The target is an XRE family transcriptional regulator from Alphaproteobacteria, or possibly one domain of it. The site is a largely helical surface near its N-terminus, where arginines and lysines surround a nonpolar patch. A minibinder of 69 residues meets it with a leading loop, two helices and the loop that follows them.

Target sequence: MINANTIRLRACRKRCGLDQAELAELLGCNFHSLSRCERGLFLPNSEILLTYEIVFDIPASKLLPDTTARLRRITYRKAERLLKRCHASEGRSTSVKVEFLEKLCQRLEQPSS

Starting binder: SPLFTIEELSAAAIESFRKRLRERGLRSAPPEEFRAFGREVLADDLAAFEREFERLRRSGELARQLRVQ

Backbone model:
Amino acid sequence: MINANTIRLRACRKRCGLDQAELAELLGCNFHSLSRCERGLFLPNSEILLTYEIVFDIPASKLLPDTTARLRRITYRKAERLLKRCHASEGRSTSVKVEFLEKLCQRLEQPSS
Amino acid sequence: SPLFTIEELSAAAIESFRKRLRERGLRSAPPEEFRAFGREVLADDLAAFEREFERLRRSGELARQLRVQ
Repeated sequence: MINANTIRLRACRKRCGLDQAELAELLGCNFHSLSRCERGLFLPNSEILLTYEIVFDIPASKLLPDTTARLRRITYRKAERLLKRCHASEGRSTSVKVEFLEKLCQRLEQPSS
Repeated sequence: SPLFTIEELSAAAIESFRKRLRERGLRSAPPEEFRAFGREVLADDLAAFEREFERLRRSGELARQLRVQ
């Protein structure tokens, strides 16, 4: 499943001129794991993803923009539900919690930069 | 300076599309099939992709790259 994530992972490899086996060695994963990530069969695990950030100096959210966009939408919905429950509590929720959830919802309504 | 240039993203998209052609046993594809693919996988950079697609198409470079051996 080729998408915006896999295009960016492949672009990183093309930028450095390494083949999949060489990049896998640099990233500390096996060839099959890297091949599957570039084909969109699996997302990079946390260690592979962090190593991409180290090697290429690109944040994970910019390496995996499709995944990031999906997770932002899901997180926004969860934050809204929590905030709605806080309002239904008629003053039992702390101001710290409400303020955090309000700021989170506000931030997630805006495009990520 | 952007984290990825549209030229880099388009080159990666072309390589991915060429691999798909090889897996399907196809030797070439019309530019419009690649355009549809690119519009889907580079939707976040759509305006930039359309400009790069037209540049590659007009120069003849795209037709050359959409043939696989």

All structures and effects on binding described here come from a structure prediction model and its assessment of the interface, not from measurement. Each trial is made on the working design, the best so far, and compared with it.

## Trial 1: Position 4

The first swap puts tyrosine in place of Phe4, a binder loop residue that rests against Arg8, Ala11, Cys12 and Ile58 of the target. Predicted affinity is far lower, and the model no longer places the binder with confidence. Tyrosine adds only a hydroxyl, so this pocket probably lacks the room or the polar partner for one.

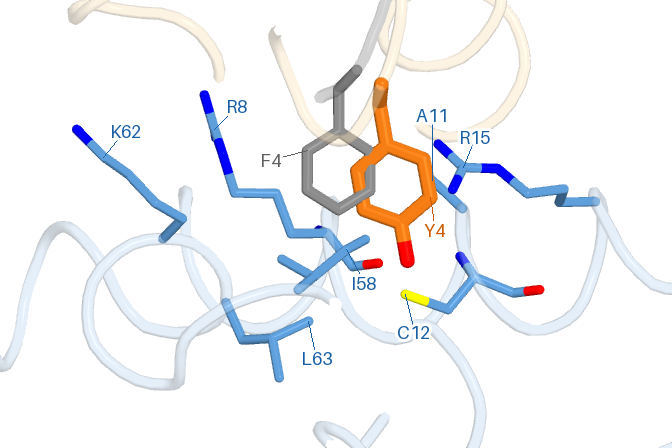
Tyrosine at binder position 4, laid onto the earlier pose near target Arg8, Ala11, Cys12 and Ile58, with the old side chain gray, the new one orange and target residues blue. In every panel, a dashed line is a polar contact in that particular model; some don't hold up in repeat predictions, and the text doesn't count them.

## Trial 2: Position 16

Aspartate goes in place of Ser16, which hydrogen-bonds from the first helix to the target's Arg10. The variant scores below the working design and has no reliable pose. An acid beside arginine looks attractive, but the spot may suit a small neutral group better.

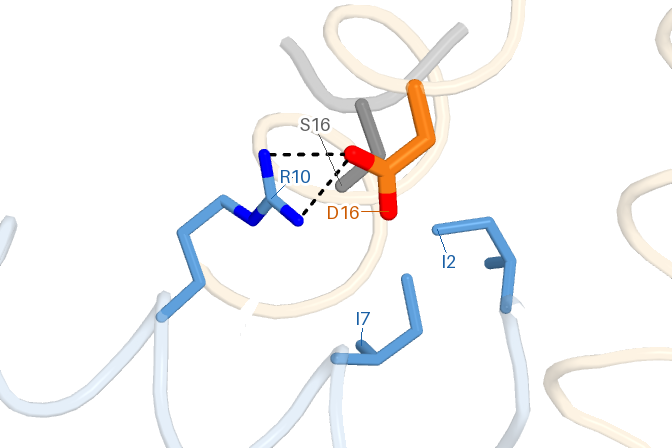
Aspartate in place of Ser16, with target Ile2, Ile7 and Arg10.

## Trial 3: Position 44

Asparagine takes the place of Asp44, a loop residue near the like charge of target Asp66. Predicted affinity is essentially unchanged, and the swap is not kept. Asn44 only grazes the target's Ala4, Pro65 and Asp66, suggesting that repulsion at this edge costs little.

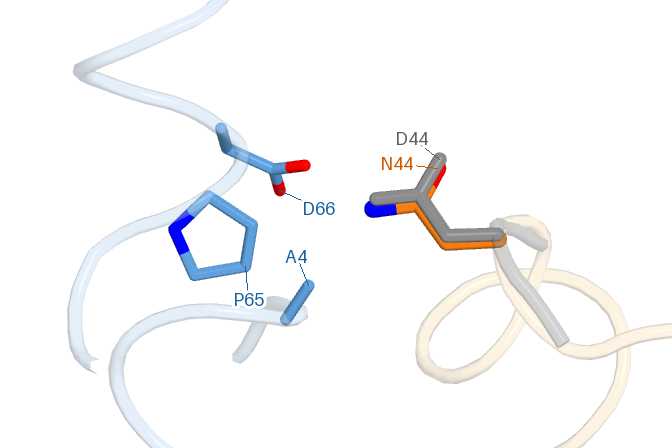
Asparagine in place of Asp44, with target Ala4, Pro65 and Asp66.

## Trial 4: Position 42

The swap is isoleucine in place of Leu42, which brushes target Ile7 and Arg8 from the second helix. The two designs score about level, so leucine stays. Ile42 makes no lasting contact, and binder residues 9 and 12 lose Ile7, while Asp44 leaves Asp66 and pairs with Arg8. These shifts may cancel.

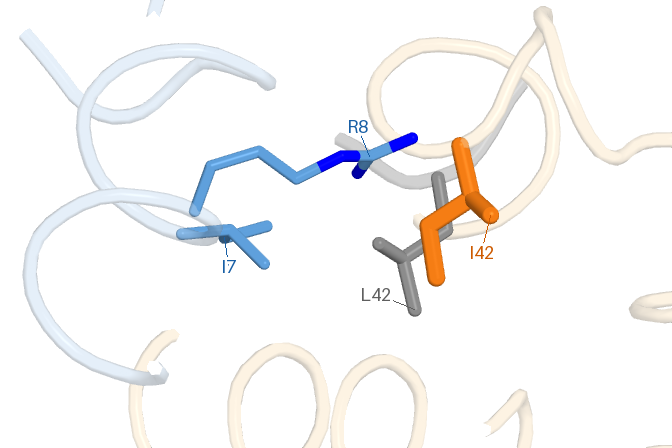
Isoleucine in place of Leu42, with target Ile7 and Arg8.

## Trial 5: Positions 3, 4 and 13

This trial puts isoleucine in place of Leu3, valine in place of Phe4 and isoleucine in place of Ala13. Leu3 lies against target Lys62 and hydrogen-bonds through its backbone to Arg15, Phe4 fills its pocket, and Ala13 just reaches Ile7. The variant underperforms badly in silico, with no dependable pose. Valine may leave the pocket underfilled, though any of the swaps could contribute.

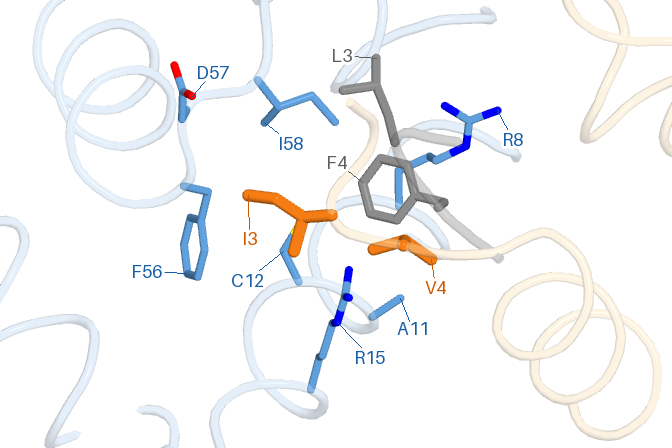
Valine in place of Phe4 and isoleucine in place of Leu3, with target Arg8, Ala11, Cys12, Arg15 and Ile58.

## Trial 6: Positions 11 and 45

Valine goes in place of Ala11, which skims target Lys14, and asparagine in place of Asp45, which forms a salt bridge with target Arg8. Together they are expected to reduce affinity sharply, and the binder's placement becomes uncertain. Losing the charge opposite Arg8 is a plausible cause, but this trial cannot separate the swaps.

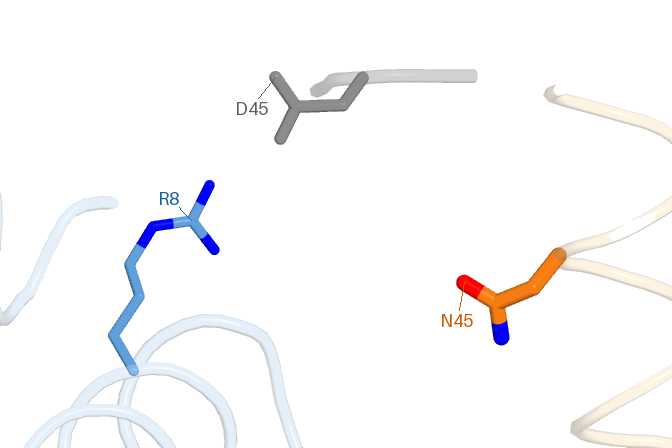
Asparagine in place of Asp45, laid onto the earlier pose beside target Arg8.

## Trial 7: Positions 3, 9 and 19

The binder receives phenylalanine in place of Leu3, isoleucine in place of Leu9 and glutamate in place of Lys19. Leu3 contacts target Lys62 and Arg15, Leu9 lies against Ile7 and Arg8, and Lys19 presses close to the like-charged Arg10. Predicted affinity is much higher, and this becomes the working design.

Phe3 retains the old contacts and extends over target Ile58 and Pro59, while Ile9 touches the same residues as leucine did. Glu19 forms a salt bridge with Arg10 and rests against Arg39, which now pairs with the binder's Glu23. Broader nonpolar contact and a repulsion turned to attraction probably both help, in unknown shares.

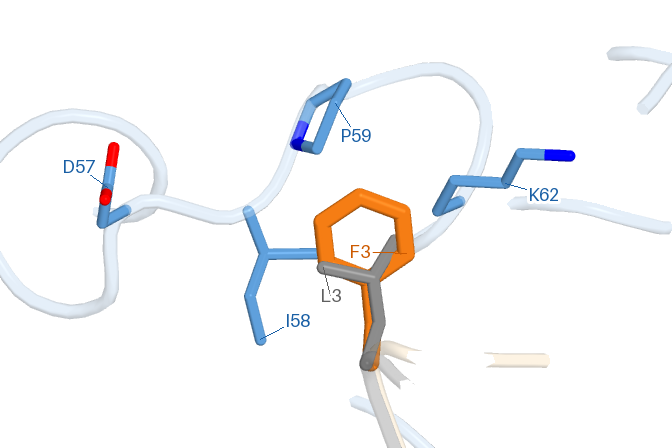
Phenylalanine in place of Leu3, with target Asp57, Ile58, Pro59 and Lys62.

## Trial 8: Position 8

Lysine is tried in place of Glu8, the salt-bridge partner of target Arg15. The variant scores far below the working design, and no convincing pose emerges. The reversal presumably removes an attraction and sets two positive charges side by side.

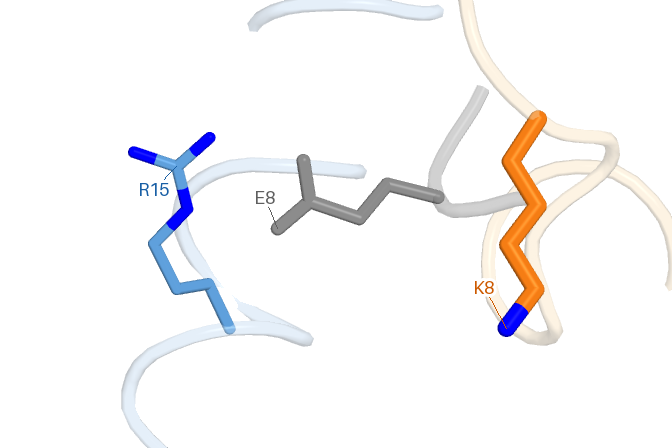
Lysine in place of Glu8, laid onto the earlier pose beside target Arg15.

## Trial 9: Position 45

Here glycine stands in place of Asp45, the acid paired with target Arg8. Predicted affinity is much lower, and the model cannot settle on a pose. Glycine may loosen the loop, but like asparagine in trial 6 it also removes the charge, which points to the salt bridge as important.

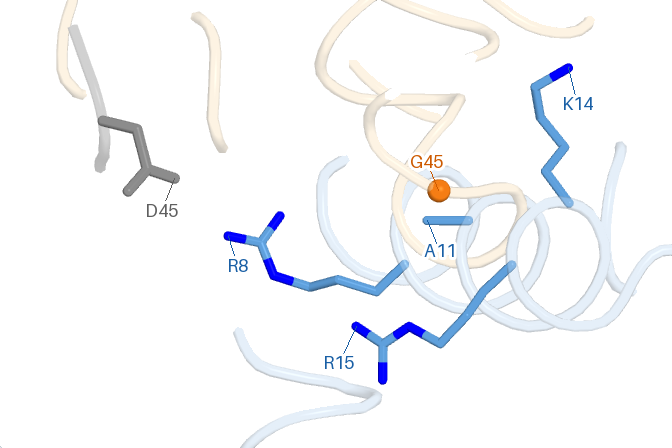
Glycine in place of Asp45, laid onto the earlier pose with target Arg8, Ala11, Lys14 and Arg15.

## Trial 10: Positions 12 and 37

Serine goes in place of Ala12, which nestles against target Ile7, Arg10 and Ala11, and histidine in place of Phe37, which covers target Ile2. The pair is expected to reduce affinity greatly and leaves the pose in doubt. Both swaps bring polar atoms to nonpolar contacts, and either could be responsible.

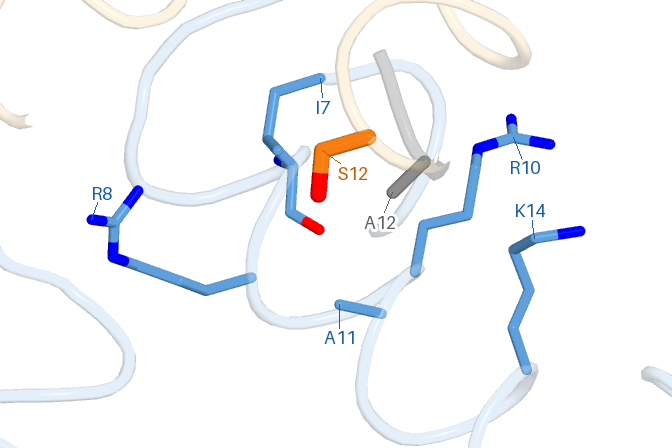
Serine in place of Ala12, laid onto the earlier pose near target Ile7, Arg10 and Ala11.

## Trial 11: Position 15

The swap is aspartate in place of Glu15, which in the working design forms salt bridges with target Arg10, Arg13 and Lys14. The variant outperforms that design in silico and replaces it. Asp15 lies against Lys14 and keeps only that bridge, so the contacts do not explain the gain. A shorter side chain may lose less freedom on binding.

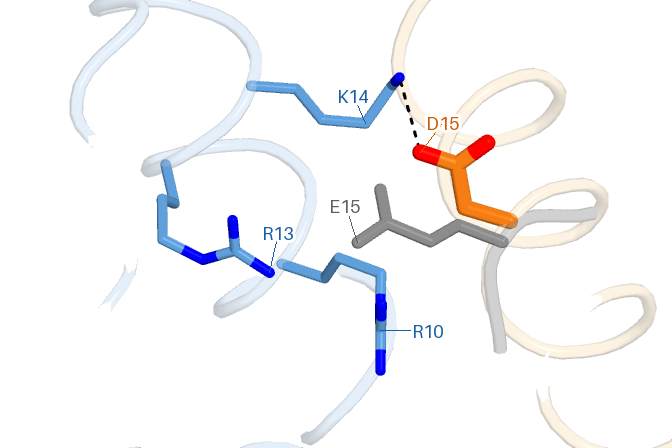
Aspartate in place of Glu15, with target Arg10, Arg13 and Lys14.

## Trial 12: Positions 11, 12 and 15

This trial puts tryptophan in place of Ala11, glutamine in place of Ala12 and alanine in place of Asp15. Ala11 is at the fringe of target Lys14, Ala12 sits against Ile7, Arg10 and Ala11, and Asp15 pairs with Lys14. The result scores far below the working design.

Neither Trp11 nor Ala15 holds a steady contact, while Gln12 keeps alanine's neighbors and adds Lys14. Elsewhere, binder Ile9 gains Ile7, Ser16 gains Ile2 and Leu42 loses Ile7. The missing salt bridge and crowding at position 12 are both possible causes.

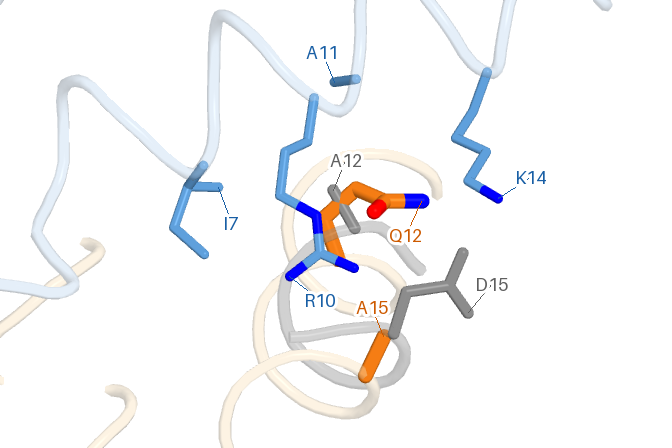
Glutamine in place of Ala12 and alanine in place of Asp15, with target Ile7, Arg10, Ala11 and Lys14.

## Trial 13: Position 3

Threonine goes in place of Phe3, whose ring spans target Ile58, Pro59 and Lys62. Predicted affinity is lower. Thr3 preserves the backbone hydrogen bond to Arg15 and still touches Ile58 and Lys62, but misses Pro59. This single swap suggests that the ring's broad nonpolar face contributes in its own right.

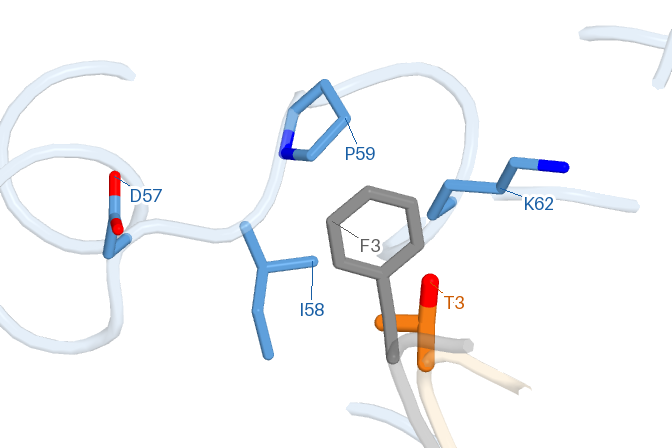
Threonine in place of Phe3, with target Asp57, Ile58, Pro59 and Lys62.

## Trial 14: Positions 4 and 9

Glutamate is introduced in place of Phe4, the pocket residue, and tryptophan in place of Ile9, which leans on target Arg8. The variant underperforms by a wide margin in silico and cannot be positioned reliably. Despite the nearby arginines, burying a charge against target Ala11, Cys12 and Ile58 is likely costly, and tryptophan may also be too bulky.

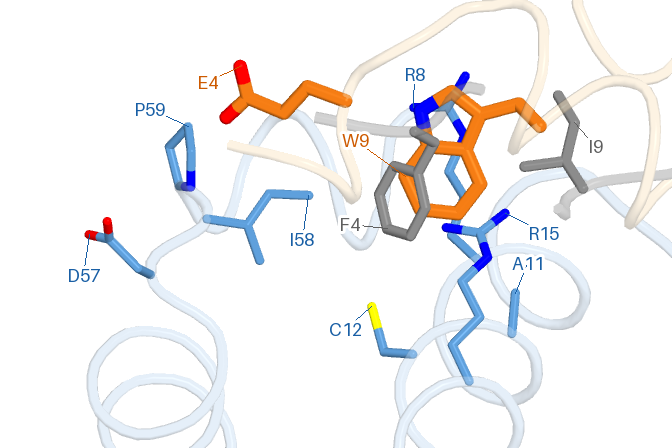
Glutamate in place of Phe4 and tryptophan in place of Ile9, with target Arg8, Ala11, Cys12, Arg15 and Ile58.

## Trial 15: Position 8

The binder takes aspartate in place of Glu8, opposite target Arg15. The swap is expected to reduce affinity. Yet Asp8 keeps the salt bridge, and binder Asp15 gains bridges to Arg10 and Arg13, so the contacts offer no clear explanation. Glutamate may reach Arg15 with better geometry, and it generally suits a helix better.

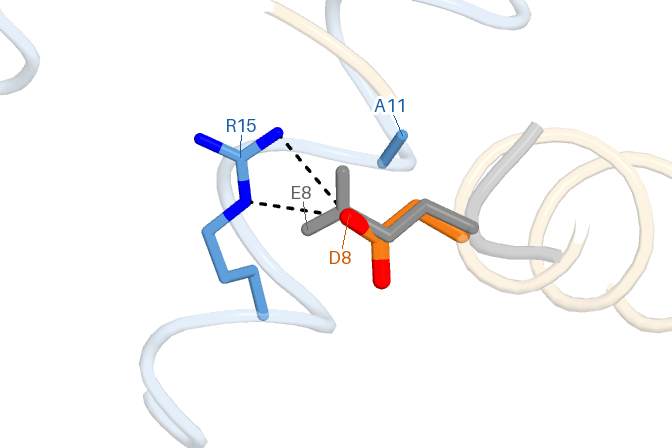
Aspartate in place of Glu8, with target Ala11 and Arg15.

## Trial 16: Positions 3 and 4

Valine goes in place of Phe3 and isoleucine in place of Phe4, the neighboring rings that both touch target Ile58. Predicted affinity is far lower. Val3 retains only the backbone bond to Arg15, and Ile4 reaches Arg8 and Ile58 but not Ala11 or Cys12. These smaller, branched side chains apparently cannot cover the same surface.

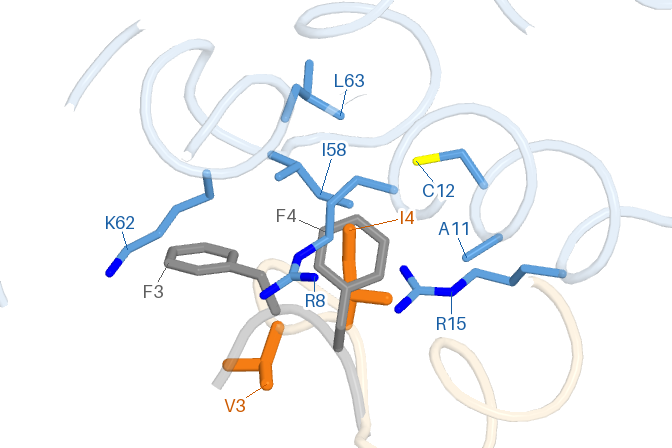
Isoleucine in place of Phe4 and valine in place of Phe3, with target Arg8, Ala11, Cys12, Ile58 and Lys62.

## Trial 17: Positions 11 and 37

The swaps are valine in place of Ala11, at the edge of target Lys14, and leucine in place of Phe37, over target Ile2. The variant scores above the working design, and both are carried forward.

Val11 now rests on Lys14, and Leu37 maintains contact with Ile2. Binder Ile9 and Ala13 gain Ile7 and Asp15 gains Arg10, while Val41 loses Ile2 and Ile7. The first helix may be seated more closely, though neither swap can take sole credit. Valine's acceptability here further implicates the loss of Asp45 in trial 6.

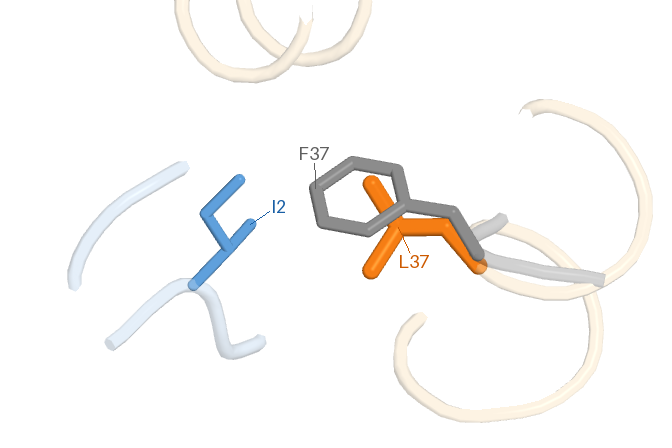
Leucine in place of Phe37, with target Ile2.

## Trial 18: Positions 3, 16 and 20

This trial puts leucine in place of Phe3, threonine in place of Ser16 and proline in place of Arg20. Phe3 covers target Ile58, Pro59 and Lys62, Ser16 hydrogen-bonds to Arg10, and both Ser16 and Arg20 touch Ile2. The combination is expected to reduce affinity substantially.

Leu3 gives up Ile58 and Pro59, Thr16 loses Arg10, and Pro20 has no stable contact. Binder Ile9 and Asp45 also let go of Arg8. Proline may distort the helix, but the losses are too widespread to assign to one swap.

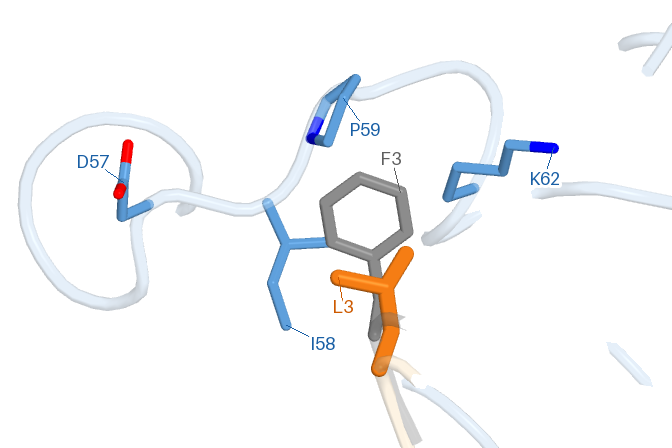
Leucine in place of Phe3, with target Asp57, Ile58, Pro59 and Lys62.

## Trial 19: Positions 19, 23 and 42

Arginine goes in place of Glu19, asparagine in place of Glu23 and alanine in place of Leu42. The glutamates pair with target Arg10 and Arg39 respectively, and Leu42 lies against Ile7. The variant scores well below the working design, a large drop. Arg19 faces the like charge of Arg10, Asn23 and Ala42 lose their hold, and binder Val11 and Ala13 slip from Lys14 and Ile7. Undoing the charge pairing probably accounts for part of the drop.

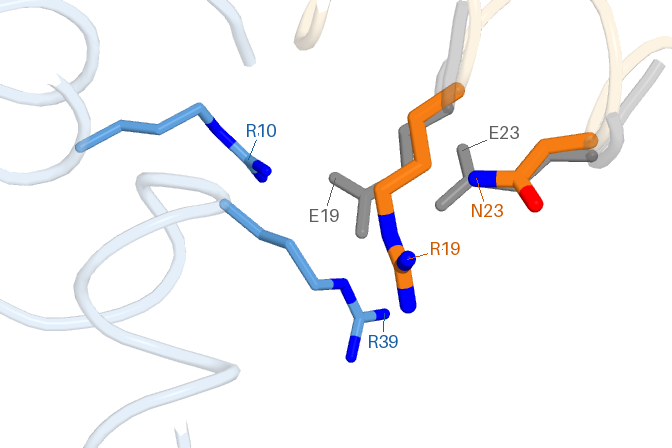
Arginine in place of Glu19 and asparagine in place of Glu23, with target Arg10 and Arg39.

## What the target wants

The best design is that of trial 17, carrying Phe3, Ile9, Val11, Asp15, Glu19 and Leu37. Its predicted affinity is far higher than that of the starting binder, and its interface is modelled with confidence.

Final binder: SPFFTIEEISVAAIDSFRERLRERGLRSAPPEEFRALGREVLADDLAAFEREFERLRRSGELARQLRVQ

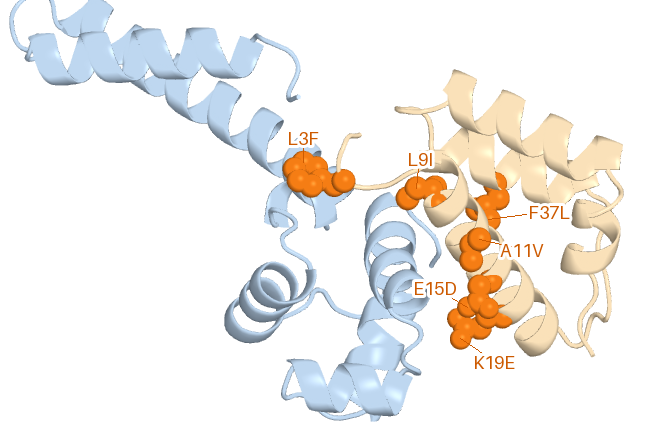
The whole final complex, with the target pale blue, the binder pale orange and side chains that differ from the start as orange spheres.

The predictions favor two phenylalanines in the binder's leading loop, Phe3 across target Ile58, Pro59 and Lys62, and Phe4 among Arg8, Ala11, Cys12 and Ile58. They also favor acids facing the target's positive charges: Glu8 for Arg15, Asp15 for Lys14 and Arg10, Glu19 for Arg10, Glu23 for Arg39 and Asp45 for Arg8. Length matters as well as charge, with glutamate preferred at position 8 and aspartate at 15.

Between these anchors, the favored design keeps Ala12 small and Ser16 small and neutral. Nonpolar Ile9, Ala13 and Leu42 meet target Ile7, Val11 meets Lys14 and Leu37 meets Ile2, although most of these choices were tested only in combination. Positions 42 and 44 tolerate conservative swaps. The predictions argue against smaller or more polar replacements for either ring, positive charges at positions 8 and 19, an acid at 16, and removal of the charge at 45.